Scientist: The target is large ribosomal subunit protein uL18 from Polynucleobacter asymbioticus: MNKDESRQRRARQTRIRIAEAQANRLTVIRSNTHISAQVYSPCGTKVVAAASTMEKDLRQAIKNGGNAQAAAQIGKLVAERAVKAGVVDVAFDRSGHRYHGRIKALAEAAREAGLKF

The starting minibinder is: MSEKEILEYLEEFLEEYREVGGQMSLEDFLELDLDGQLFMLEVITNIAINQGISEEEALEAKKAQKKWLKENQ

Predicted complex (target, then binder):
């Protein structure tokens, strides 16, 4: 890789970090039996959307909030609410969470429902 | 903190949750078992702080609410 290509690659990485810091953020709160997701504004001073397995209609349909199917339903719902509020581009906040199981299912469902990350 | 104040903060937190699309009334929240109540309390307290309720005030209310919920099982 020549010096010009190396410089351009470093510049792209810097632009990616800046874009991620300025993005709306998809976050997750979970326990063994429950899961909730939120979308925050870039500065963290506003919540754009939220959803939880504890909401009445979801509690009646979801018997166990601790599995991947429940997480997918929350991912879909929070994404629908965020898109309705005008937010499509997000960064997925992986801080404090491993990307597997329920977290992966939530993220994949959120993408299918219209969020871009 | 009095029971009236505890419930007023809880309703205020739930109003913030509903403003961002969440669907939970105070009655729905109170019908949850303790485990669900404590889970949702974490969720709605975080939302309230991010919507402009002071962190100190919201965390103080959460502490009182957790105690009240545990006592009212």

All structures and mutation effects here are inferred from computer predictions, not measured.

What does Q23S do? The binder's Q23 sits in a loop and only grazes target E55, K56, D57 and R81.

Colleague: Predicted affinity is about the same, so Q23 stays. Serine still brushes E55, K56 and R81, suggesting a peripheral position where length matters little.

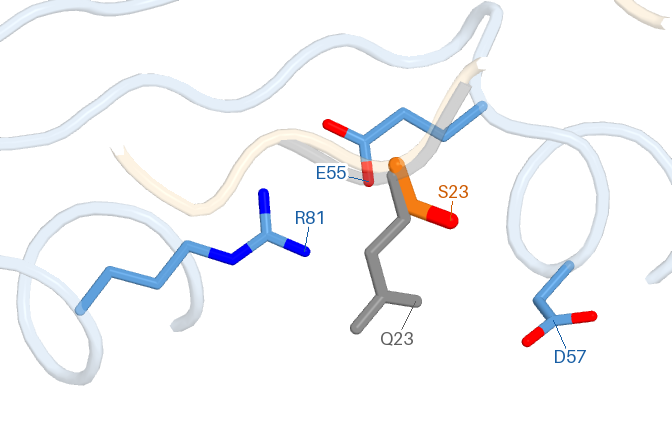
Q23S near target E55, D57 and R81, with the old side chain gray, the new one orange and target residues blue. Only one of the repeated predictions is pictured each time, with dashes for its possible hydrogen bonds; the description keeps to bonds found in a majority of the models.

Scientist: And Q51V, in helix 3? The glutamine rests against target V47 and hydrogen-bonds to its backbone.

Colleague: Predicted affinity hardly moves, and the mutation is dropped. Valine contacts target K46 and V47 but cannot make that bond. Binder N46 gains contact with target I29, while binder V20 loses its backbone bond to target A50, so gains and losses may cancel.

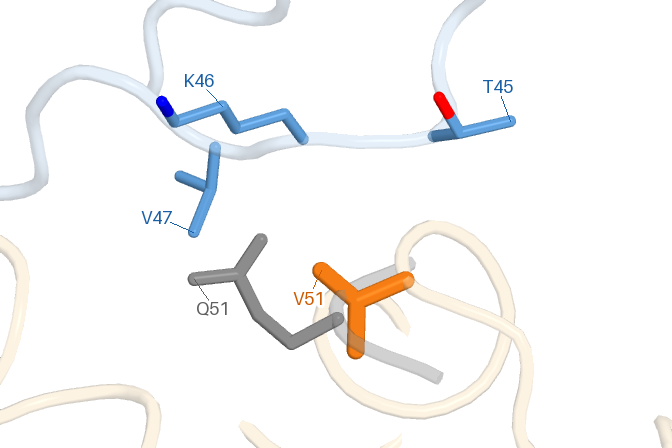
Q51V beside target T45, K46 and V47.

Scientist: F39, also in helix 3, lies against target I29, R30, S31, H34, I35, S36 and M54. What about F39I?

Colleague: Predicted affinity falls sharply, so F39 stays. The mutant cannot be placed reliably on the target. A short, branched side chain probably cannot cover the surface that the ring spans.

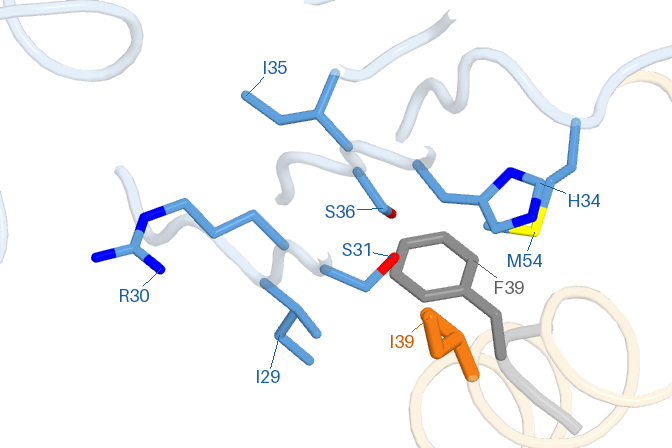
F39I among target I29, R30, S31, H34, I35, S36 and M54.

Scientist: And F39M, against that same patch?

Colleague: It is expected to hurt too, though less, and is rejected. Methionine keeps target I29, R30, H34 and I35 but loses the rest. Binder D35 loses its hydrogen bonds to target T33 and H34, and binder M40 leaves target S52, although binder E31 gains a salt bridge to target R59. A flexible chain seems only a partial substitute for the ring.

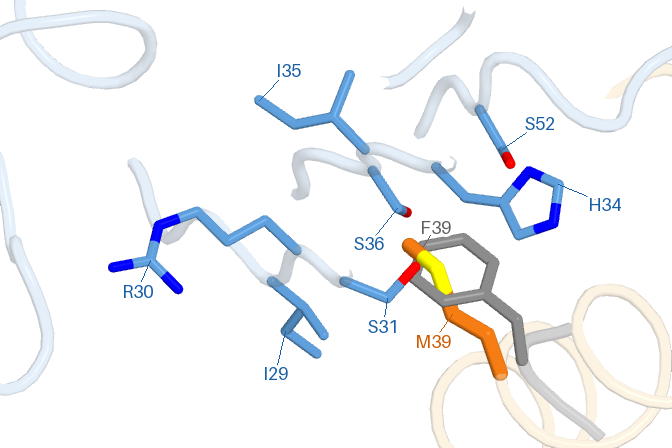
F39M among target I29, R30, S31, H34, I35, S36 and S52.

Scientist: Binder G21, in a loop, hydrogen-bonds through its backbone to target R81. How does G21E fare?

Colleague: Predicted affinity is lower, so glycine stays. Glutamate keeps the bond, leans on R81 and forms a salt bridge with target K84. These apparently favorable contacts don't explain the decline.

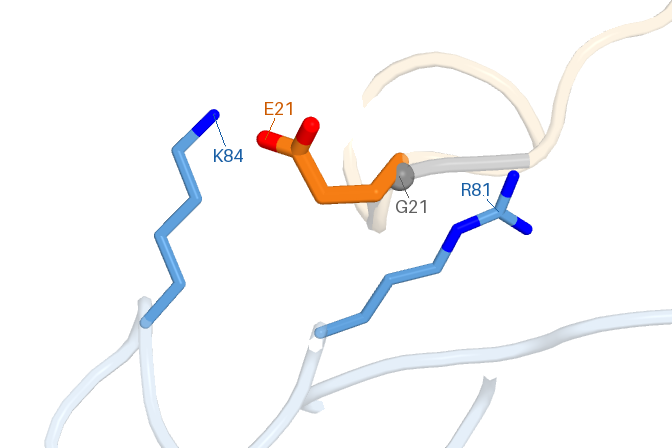
G21E with target R81 and K84.

Scientist: What about G21D at that spot?

Colleague: Predicted affinity is essentially unchanged, and the starting design stands. Aspartate makes the same contacts as glutamate. Perhaps replacing flexible glycine has a cost that the shorter acid offsets better.

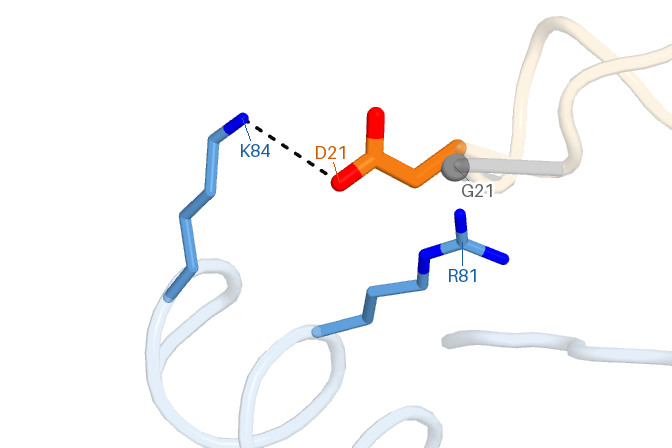
G21D with target R81 and K84.

Scientist: Back to Q51 and its bond to the backbone of target V47: what does Q51N do?

Colleague: Predicted affinity rises, making this the best design so far. Asparagine keeps the V47 contact and bond while adding target K46. That combination, which neither glutamine nor valine achieves, may explain the gain, even as binder V43 and I47 ease away from target I29 and Q38, respectively.

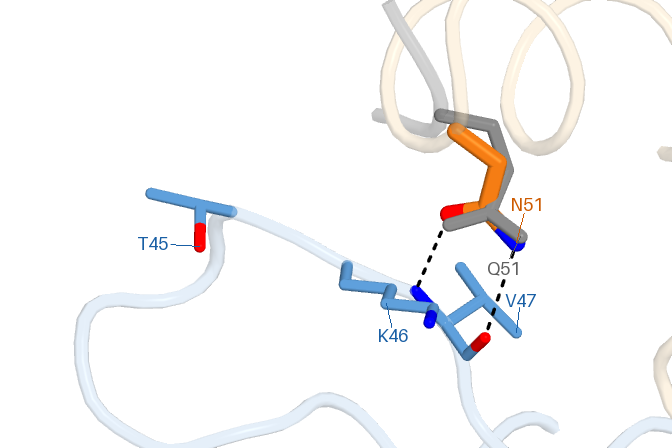
Q51N beside target T45, K46 and V47.

Scientist: Suppose we add V20Y, G22Y, D28Q and L32I. V20, in helix 1, lies along target V47, V48 and A49 and shares a backbone bond with A50. Loop residue G22 skims target A50, E55 and R81. D28, in helix 2, meets target K56, and loop residue L32 meets target M54 and R59.

Colleague: Predicted affinity is far lower, and all four are discarded. No dependable bound arrangement emerges. The tyrosines may crowd the target, but no single mutation can be blamed.

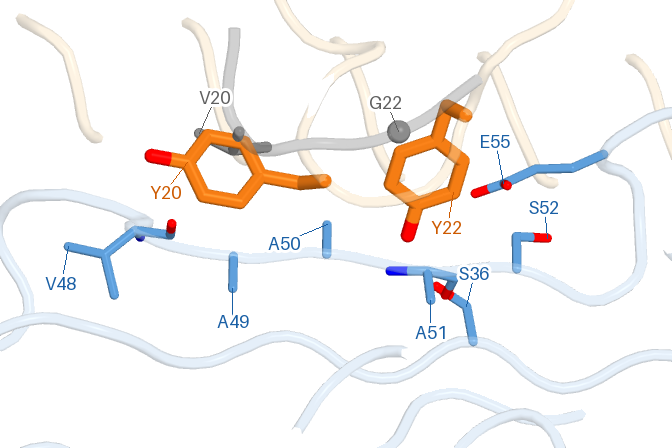
V20Y and G22Y overlaid on the earlier design's pose, near target V48, A49, A50 and E55.

Scientist: N50, in helix 3, only brushes target Y40 and the stretch from G44 to V47. What happens with N50Y?

Colleague: It is expected to hurt and isn't kept. Tyrosine presses against target Y40, T45, K46 and V47 and bonds to the S41 backbone. Other contacts appear elsewhere, but binder N51 loses target K46. The ring may compete with its neighbor, though the contacts give no clear explanation.

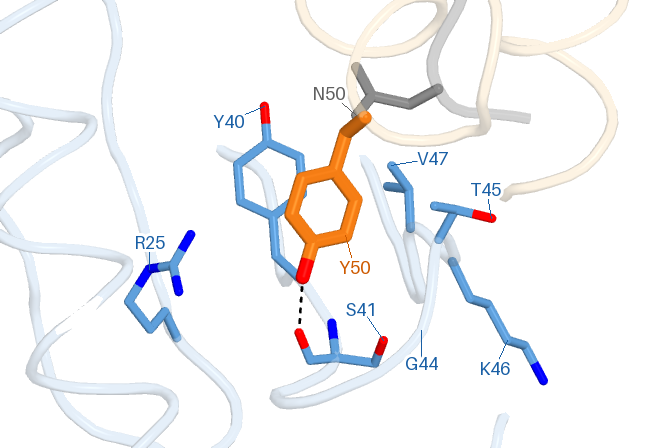
N50Y near target Y40, S41, T45, K46 and V47.

Scientist: And N50R, replacing that same loosely engaged asparagine?

Colleague: Predicted affinity is higher, so R50 joins N51 in the best design so far. Arginine lies against target Y40 and V47 and hydrogen-bonds to the G44 backbone. Its long, flexible stem probably covers nonpolar surface while its tip reaches a carbonyl.

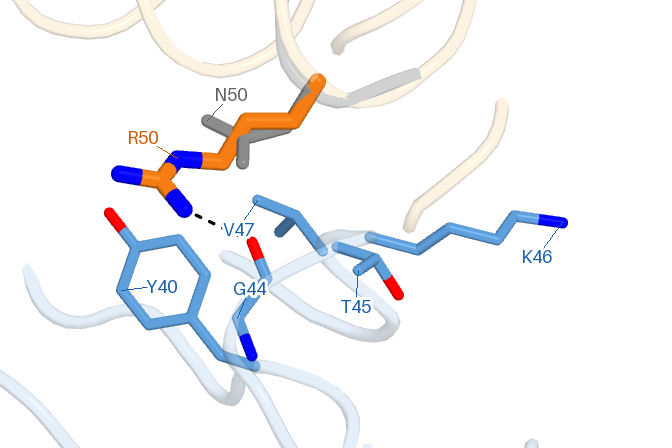
N50R near target Y40, G44, T45, K46 and V47.

Scientist: L38, in helix 3, has no consistent contact with the target. What does L38F do?

Colleague: Predicted affinity holds steady, and leucine stays. Phenylalanine finds no lasting partner either, which is probably why.

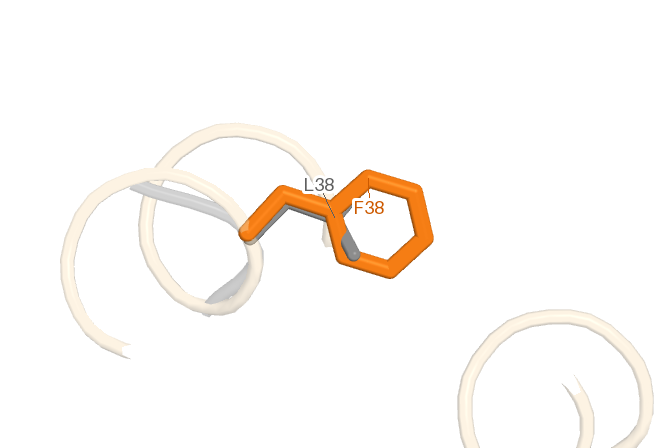
L38F, with no target residue near enough to draw.

Scientist: How about V20I, G36Q, V43Q and R50H together? V20 lines target V47 through A50. In helix 3, G36 grazes target H34 and M54, V43 grazes target S36 and Q38, and R50 engages target Y40, G44 and V47.

Colleague: Predicted affinity falls, so none is adopted. Q36 reaches target M54, Q43 bonds to target Q38 and the A37 backbone, and H50 contacts target Y40, K46 and V47. However, hydrogen bonds to target A50, G44 and T33 disappear. Those losses may outweigh the gains, but the individual effects can't be separated.

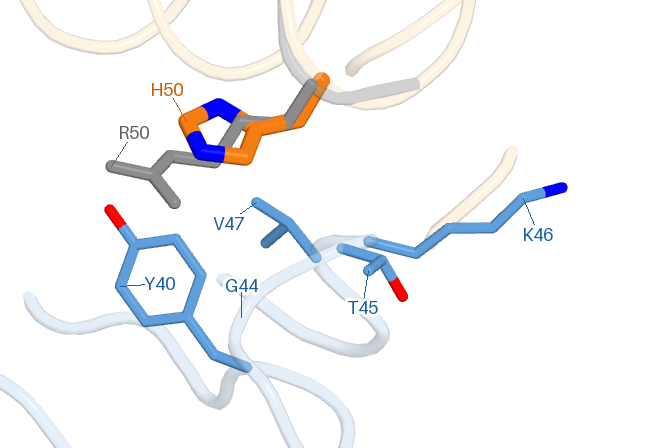
R50H near target Y40, G44, T45, K46 and V47.

Scientist: Consider V20E, D28E, G36I and N46Y. V20 and G36 start with those same contacts, D28 touches target K56, and N46, in helix 3, hydrogen-bonds to target Y40.

Colleague: This set is expected to hurt badly and is dropped. The mutant's placement is too uncertain to read contacts. A charge against the nonpolar target V47, V48 and A49 is one plausible cause, but it isn't tested alone.

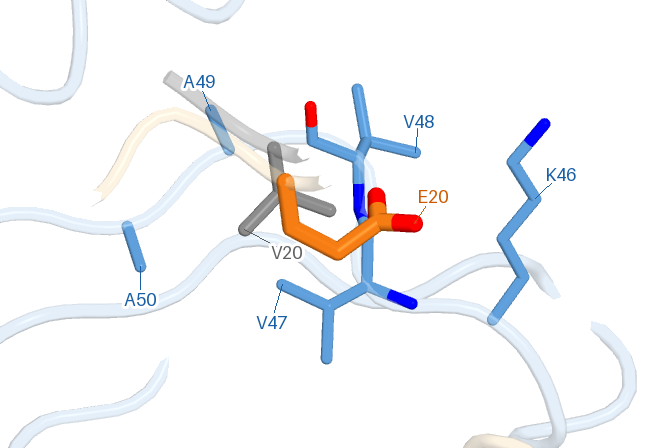
V20E beside target K46, V47, V48, A49 and A50.

Scientist: What about V43N, where valine lightly touches target S36 and Q38?

Colleague: Predicted affinity stays level, so the mutation isn't taken up. Asparagine hydrogen-bonds to S36 and, through its backbone, to Q38, which binder N46 and I47 now also engage. The new bonds may only repay the cost of stripping water from polar groups.

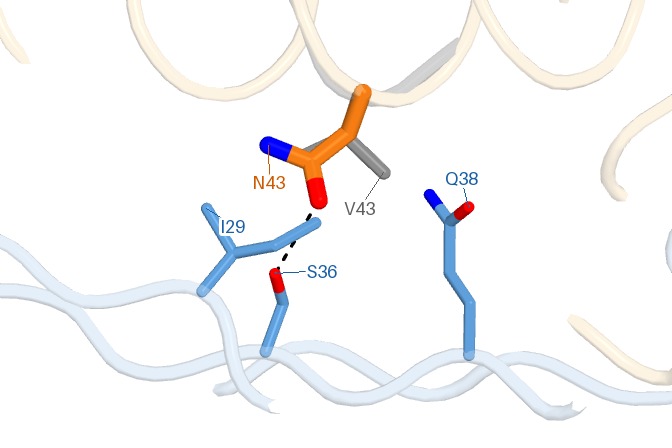
V43N with target I29, S36 and Q38.

Scientist: And E16L, Q23S, V43N and I53Y together? E16, in helix 1, and I53, in a loop, have no stable target contacts. Q23 skims the target around E55 and R81, and V43 skims target S36 and Q38.

Colleague: The combination is expected to help, and all four enter the best design so far. N43 recreates the network just described, S23 stays peripheral, and L16 and Y53 find no regular partner. Q23S and V43N each changed little alone, so the contacts don't explain the gain or single out a mutation.

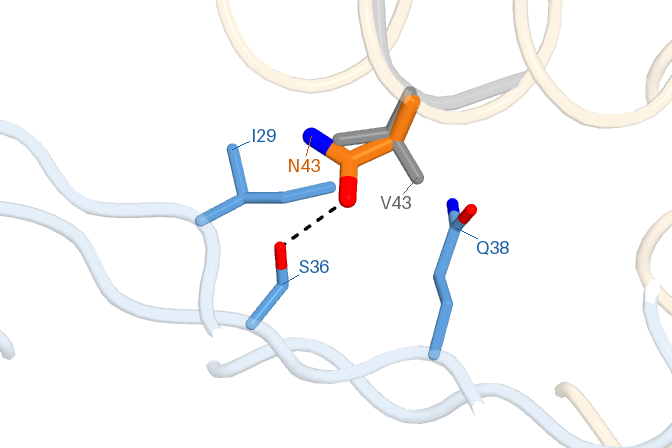
V43N in the combined mutant, with target I29, S36 and Q38.

Scientist: What of D28W, L32M, F39Q and R50E? D28 meets target K56, and L32 meets target M54 and R59. F39 covers target I29, R30 and H34 through S36, while R50 engages target Y40, G44, K46 and V47.

Colleague: Predicted affinity falls steeply, and the mutant is rejected. No trustworthy complex is predicted. Losing F39 is a likely contributor, given the earlier mutants there, and glutamate cannot donate arginine's hydrogen bond, but neither effect is isolated.

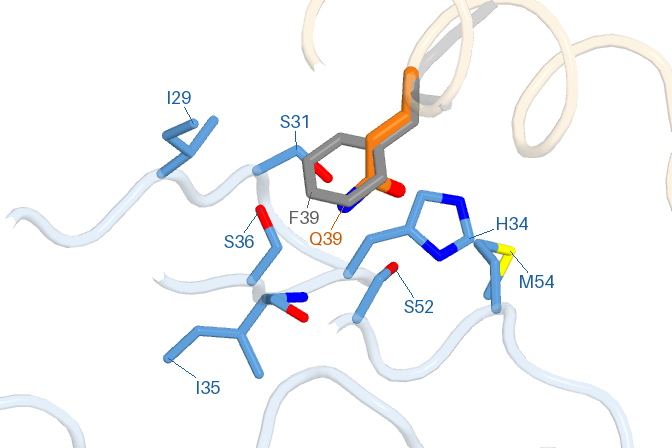
F39Q overlaid on the earlier design's pose, near target I29, S31, H34, I35, S36, S52 and M54.

Scientist: Which design is best overall?

Colleague: The one carrying E16L, Q23S, V43N, N50R, Q51N and I53Y, with a confidently modelled interface and far higher predicted affinity than the start: MSEKEILEYLEEFLELYREVGGSMSLEDFLELDLDGQLFMLENITNIAIRNGYSEEEALEAKKAQKKWLKENQ

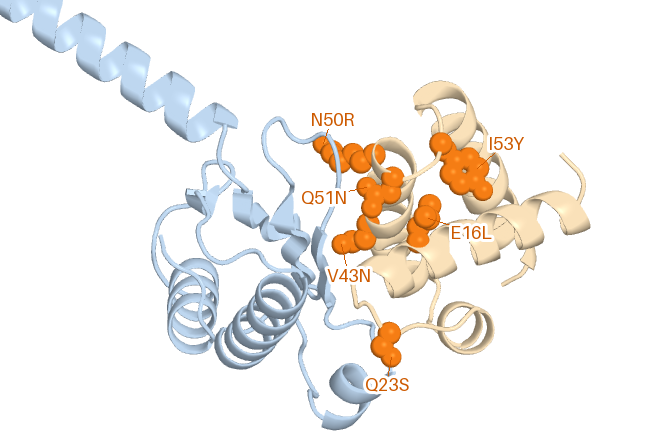
The final complex, with the target pale blue, the binder pale orange and side chains that differ from the start as orange spheres.

Scientist: So what does this target want from a binder?

Colleague: The predictions favor phenylalanine at binder position 39, covering target I29, R30 and H34 through S36. They also favor two side chains that combine packing with bonds to the target backbone: a long arginine at 50, reaching G44, and a short asparagine at 51, reaching V47. Asparagine fits at 43, though it brings no predicted gain alone.

The best design also retains a compact V20 along target V47 through A50, Y17 bonding to target S52 and E55, and D35 bonding to target T33 and H34. Its nonpolar M24, L32 and M40 surround target M54. None of these is tested individually.

The predictions argue against replacing F39, putting tyrosine at 50 or glutamate at 21, and, less certainly, adding bulk or charge at 20. Extra contacts alone do not guarantee higher predicted affinity.